Designing a Minibinder for a TonB C-terminal Domain

A tyrosine, following three prolines and an arginine, is the most distinctive residue at this site on the TonB C-terminal domain-containing protein from Xanthomonadaceae. The site is mostly loop, with a stretch of helix that offers a serine, a leucine and another arginine.

Target sequence: MPMQGQMPPPRYPSAALRRGDAGDVVVRVDVDAAGNPGGVTLVQRSGSRDLDRAAMEAVRHWRFHPAQRNGQPIAGSLDIPFEFKPAQ

Starting design, a 90-residue minibinder: SQKAYEAAFANGKMNEPKKKFVALMPEALKKEAADNFSNLIRVANEQLKEEKDEKDKKLLRKYYAMQYAELVEKYKKKKKEVLAEEAAAQ

Here is the predicted structure of the unmutated complex.
Amino acid sequence: MPMQGQMPPPRYPSAALRRGDAGDVVVRVDVDAAGNPGGVTLVQRSGSRDLDRAAMEAVRHWRFHPAQRNGQPIAGSLDIPFEFKPAQ
Amino acid sequence: SQKAYEAAFANGKMNEPKKKFVALMPEALKKEAADNFSNLIRVANEQLKEEKDEKDKKLLRKYYAMQYAELVEKYKKKKKEVLAEEAAAQ
Repeated sequence: MPMQGQMPPPRYPSAALRRGDAGDVVVRVDVDAAGNPGGVTLVQRSGSRDLDRAAMEAVRHWRFHPAQRNGQPIAGSLDIPFEFKPAQ
Repeated sequence: SQKAYEAAFANGKMNEPKKKFVALMPEALKKEAADNFSNLIRVANEQLKEEKDEKDKKLLRKYYAMQYAELVEKYKKKKKEVLAEEAAAQ
């Protein structure tokens, strides 16, 4: 679970801004037993490499509660959706 | 409104509307809301400081004002849910 209040939003990349890129990204993050984000992979691409990279970069700054099994923290993974709407 | 937020980002005056909005949150949400709004404002301000093109700055202000308005709506909904839960527990 991402920690509430510890999810800074992605930056809108300047190149994507100029092109008007938009779309949805789903990022999978591996979270270790200590709650640290590890591997970050794309589950769904937006069609813009710059937006995809921005979503992956944002997740690296997030903090997480580790998964639990019988009260013990364990490693897990989480799929996180991002919606990029262009400014009009 | 989003246009008011665009102007506030242009003037660097987002802390005051954040303080006013967070003050209206139930205690259970105050820290979370303050942190999320502060993170959004920080990310926006850092990028606006880096951007040199005024046309691009205007687009960034619109984008982050939209994100701010969405965050306001998210916390209005959470406030309603928290207050309903507190009423049910009484």

Structures and outcomes here are computed, not measured: each effect comes from comparing how a structure prediction model rates two interfaces. Every candidate makes its replacements in the working design, the best binder up to that point.

1. Problem: What does M66D, in the binder's helix 4, do to binding? Solution: Predicted binding is about the same. The methionine rests against target K85, whereas the aspartate forms a salt bridge with it. The charge pair may simply be worth as much as the packing it replaces. M66 stays.

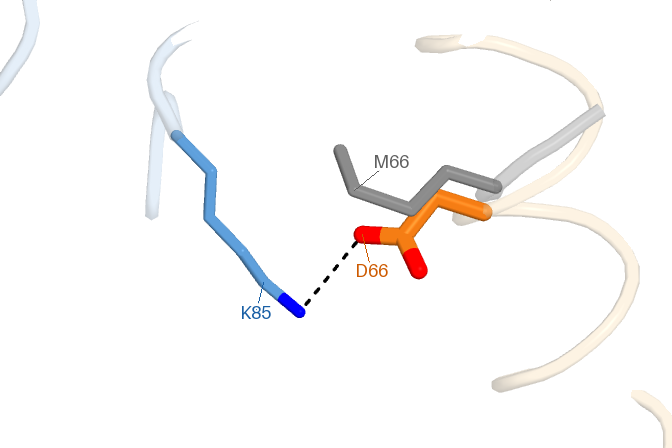
M66D beside target K85, with the old side chain in gray, the new one in orange and the target in blue. In every panel, a dashed line is a polar contact in that particular model; a bond that most other predictions lack is treated as absent in the text.

2. Problem: How does L40Y, in helix 3, compare with the working design? Solution: It is about as likely to bind, by the model, and is not kept. Leucine and tyrosine both lie against target P9, while binder M66 loses contact with target K85. Aromatic rings often pair well with proline, but no net gain appears here.

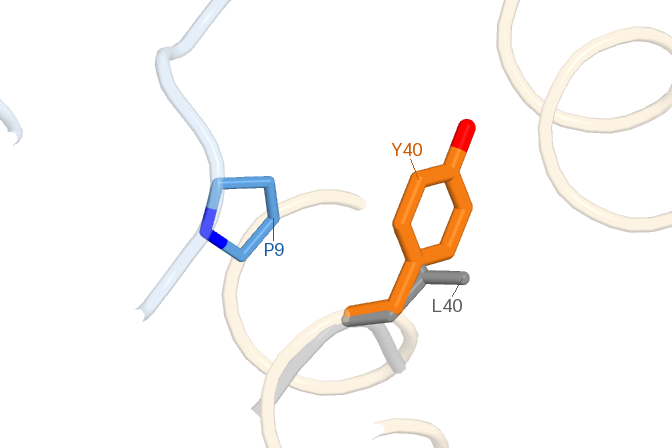
L40Y beside target P9.

3. Problem: What happens when helix 3 takes D35E and R42K together? Solution: Predicted binding hardly moves, so neither is adopted. Either acid at position 35 touches target G5. R42 only grazes target P8, and the lysine finds no lasting partner. Binder M66 again parts from target K85, apparently at little cost.

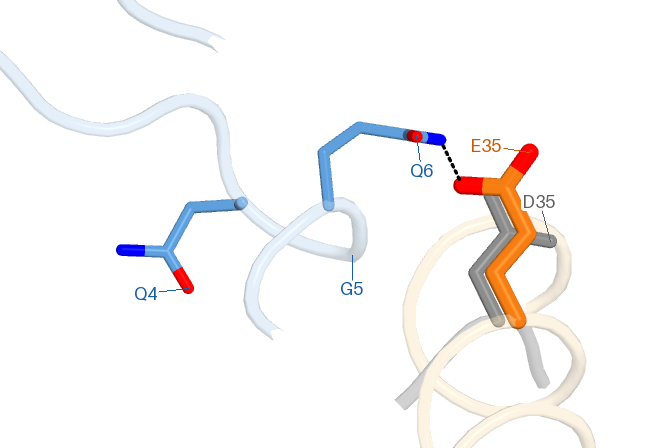
D35E with target Q4, G5 and Q6.

4. Problem: What follows from Q47Y in helix 3? Solution: This candidate is expected to be a weaker binder. The glutamine lies along target R11 and hydrogen-bonds to the backbone of target Y12. With tyrosine, the model cannot place the binder reliably, so the new contacts are unknown. Losing that hydrogen bond is a plausible cause, and Q47 remains.

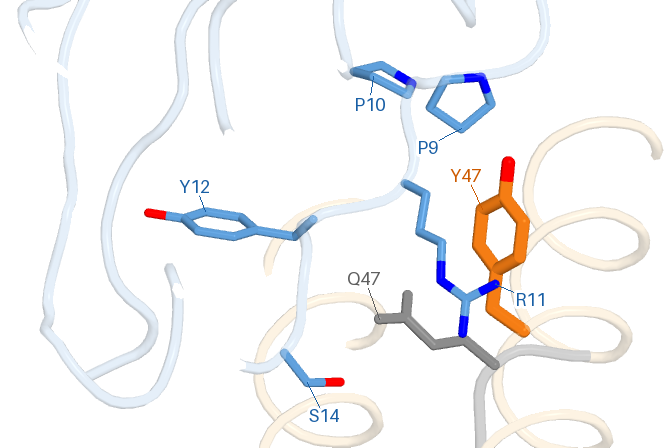
Q47Y among target P9, P10, R11, Y12 and S14.

5. Problem: How does E32H, earlier in helix 3, fare? Solution: Predicted binding is essentially unchanged. The glutamate sits against target Q4; histidine keeps that contact and adds a hydrogen bond. Such a bond may gain little when water can satisfy the same groups. The working design retains E32.

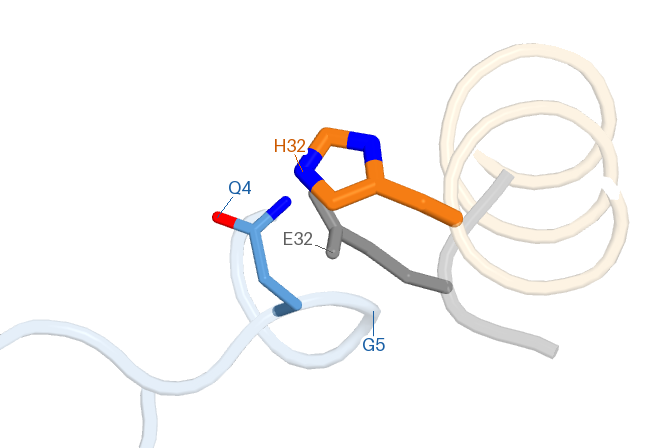
E32H near target Q4 and G5.

6. Problem: What does R42K do alone? Solution: By the model, the candidate is about equally likely to bind, and R42 stays. The arginine's faint touch on target P8 disappears with lysine, suggesting that this helix 3 position contributes little.

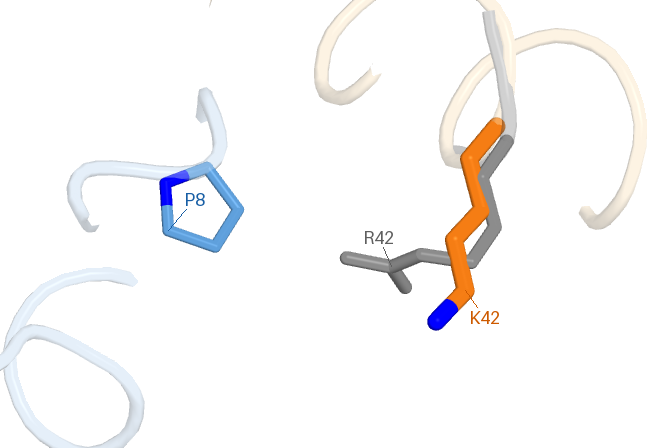
R42K beside target P8.

7. Problem: What comes of pairing Y63G with E70Q in helix 4? Solution: Predicted binding holds roughly level, and the pair is set aside. Y63 leans on target Y12, whereas glycine only brushes target Y12, L17 and A87. Q70 touches target K85 but lacks the glutamate's salt bridge. Binder Y64 and Q67 now pack against target Y12, which may offset the losses.

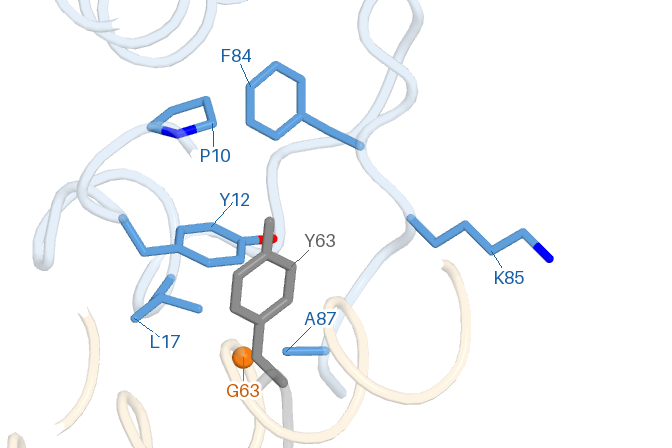
Y63G with target P10, Y12, L17, F84, K85 and A87.

8. Problem: What is the effect of L24E in helix 2 with M66T in helix 4? Solution: Predicted binding is stronger, and both enter the working design. Position 24 has no consistent target contact before or after. The threonine gives up methionine's packing against target K85 and lightly touches target A87 and Q88. Binder D56 gains contact with target S14, and binder K62 with target A87. These additions may help, but neither replacement can be credited alone.

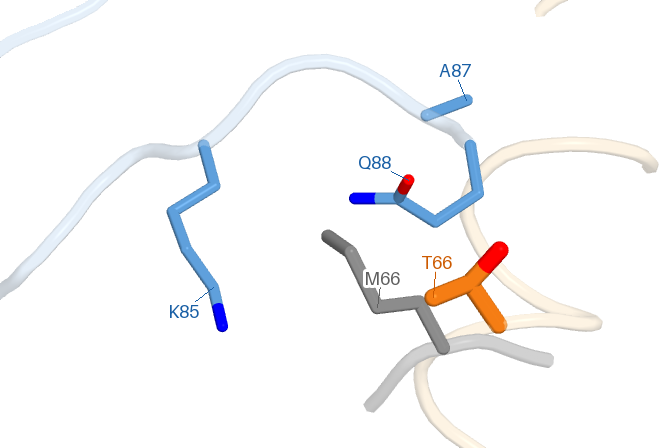
M66T near target K85, A87 and Q88.

9. Problem: How does the design respond to Y64I in helix 4? Solution: It is far less likely to bind, by the model. The tyrosine hydrogen-bonds to the backbone of target Y12, while the isoleucine candidate yields no dependable bound arrangement. A short hydrocarbon side chain cannot supply that bond, which probably explains the drop. Y64 is retained.

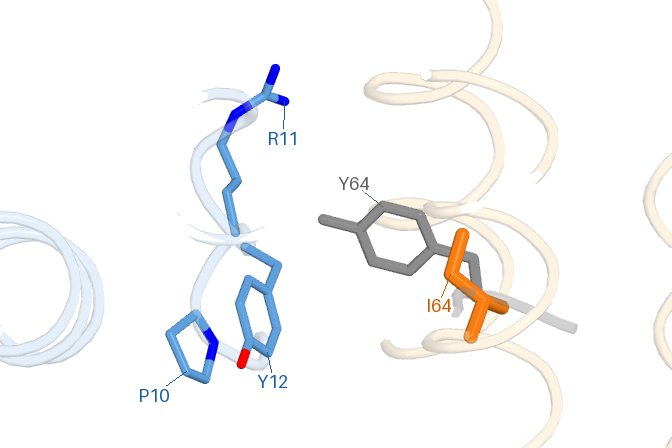
Y64I with target P10, R11 and Y12.

10. Problem: What does Q47D do in helix 3? Solution: Predicted binding is much weaker, so Q47 stays. An acid might seem suited to target R11, yet the model finds no convincing placement for the binder. Aspartate is shorter than glutamine and lacks its hydrogen-bond donor. Together with Q47Y, this suggests that the backbone of target Y12 calls for glutamine's reach and amide group.

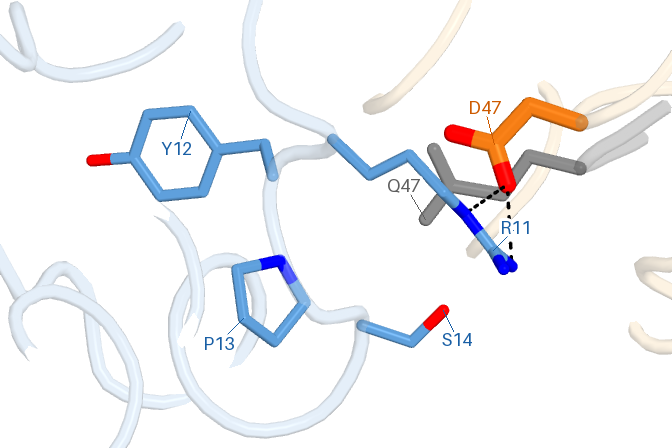
Q47D with target R11, Y12, P13 and S14.

11. Problem: What changes with E32W in helix 3? Solution: The candidate is expected to bind about as well, and is not carried forward. Despite its size, tryptophan only skims target Q4, against which glutamate packs. As with histidine, the position appears tolerant.

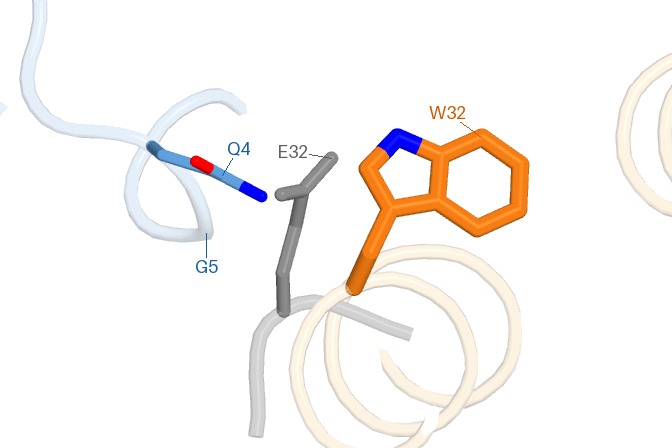
E32W near target Q4 and G5.

12. Problem: How do D56N and L60V, both in helix 4, fare together? Solution: Predicted binding is little changed, and neither is kept. Asparagine preserves the aspartate's packing against target S14 and R18, with a hydrogen bond to R18 in place of the salt bridge. L60 rests on target L17, whereas the shorter valine scarcely reaches target S14 and L17. The separate effects are unknown.

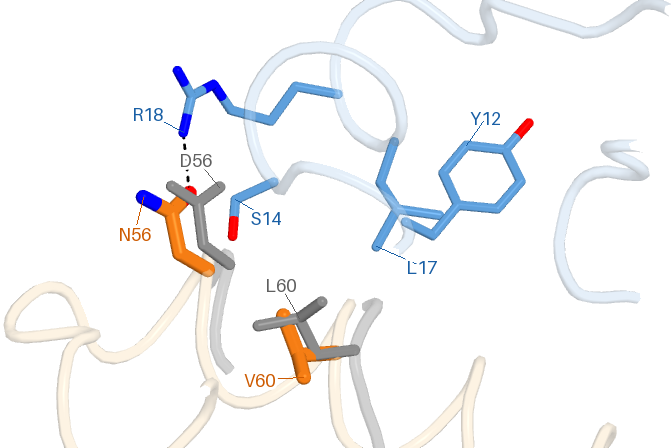
D56N and L60V with target Y12, S14, L17 and R18.

13. Problem: What results from Y63V in helix 4? Solution: The model finds this candidate more likely to bind, and it becomes the working design. The tyrosine by now contacts target Y12 and L17; valine keeps both and adds target A87. Elsewhere, binder D56 loses target S14, and binder L59 loses target R18. A compact nonpolar group may fit better than a ring while supplying packing that glycine cannot.

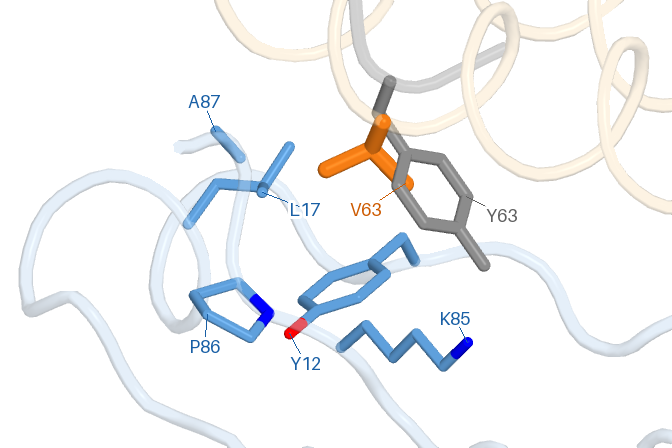
Y63V among target Y12, L17, K85, P86 and A87.

14. Problem: What does L60F do in helix 4? Solution: Predicted binding is weaker, and the replacement is dropped. Leucine contacts target L17, while phenylalanine spreads across target Y12, S14 and L17. Binder E51, however, loses its hydrogen bond to target S14. The ring may crowd that polar contact, costing more than the broader packing returns.

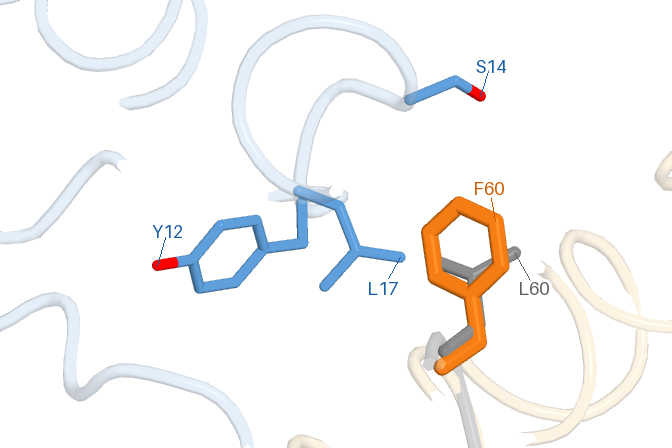
L60F with target Y12, S14 and L17.

15. Problem: What does L60I do at the same position? Solution: This candidate is expected to be a stronger binder, and I60 joins the working design. Isoleucine meets target L17 as leucine does, so the local contact does not explain the gain. Farther off, binder S1 forms a backbone-to-backbone hydrogen bond with target Q88, and binder T66 also bonds to that residue's backbone. Binder L59 regains target R18, while binder V63 loses target A87. The different branching may subtly reseat the binder.

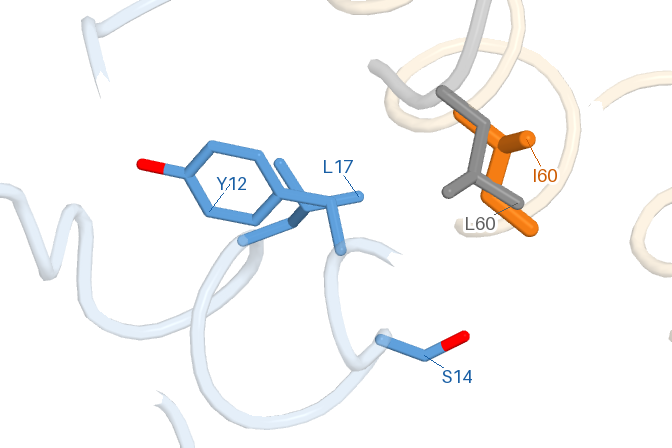
L60I with target Y12, S14 and L17.

16. Problem: How does E51Y, in the loop between helices 3 and 4, fare? Solution: Predicted binding is far weaker, and E51 remains. Glutamate hydrogen-bonds to target S14; tyrosine bonds to its backbone instead and lies against target S14 and L17. Binder D56 and L59 stop packing against target R18, and binder S1 loses its bond to target Q88. Accommodating the ring may disturb the wider interface.

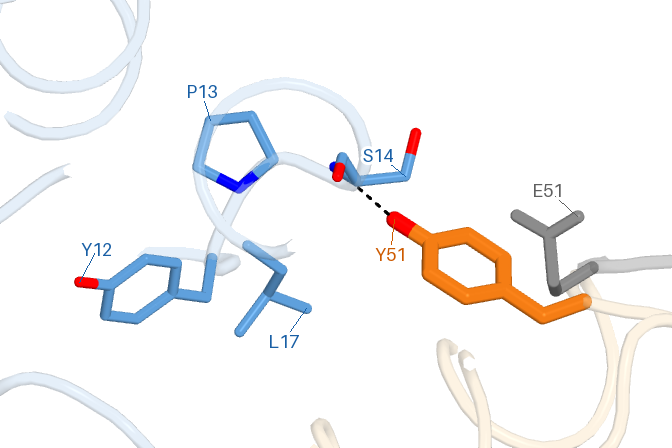
E51Y with target Y12, P13, S14 and L17.

The best design overall is candidate 15, which carries L24E, L60I, Y63V and M66T. Its interface is modelled with confidence, and its predicted binding is much stronger than that of the starting design.

Final sequence: SQKAYEAAFANGKMNEPKKKFVAEMPEALKKEAADNFSNLIRVANEQLKEEKDEKDKKLIRKVYATQYAELVEKYKKKKKEVLAEEAAAQ

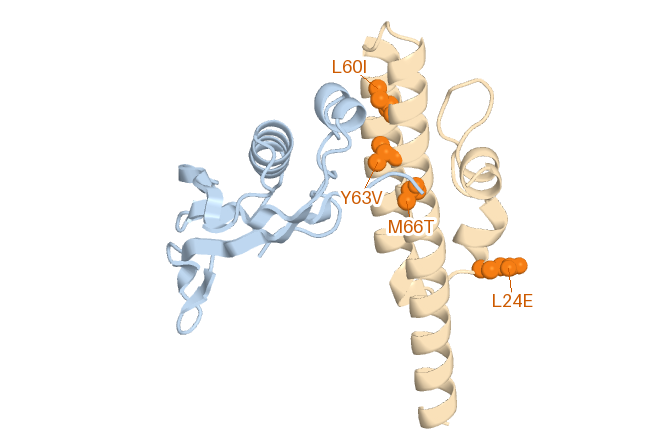
The final complex, with the target in pale blue, the binder in pale orange and side chains that differ from the start as orange spheres.

The predictions favor a binder that hydrogen-bonds to the backbone of target Y12 through glutamine at 47 and tyrosine at 64, and to target S14 through glutamate at 51. Beside these, they favor compact, branched nonpolar side chains: isoleucine at 60 against target L17, and valine at 63 against target Y12 and L17. Threonine at 66, whose gain is seen only together with L24E, reaches the backbone of target Q88.

Binder E50, D56 and E70 pair with target R11, R18 and K85, respectively, although E50 is untested and the other two accept amides within double replacements. Binder positions 32, 35, 40 and 42 tolerate the changes tried. The predictions argue against tyrosine or aspartate at 47, isoleucine at 64, and the aromatic rings tried at 51 and 60, even though those rings touch more of the target.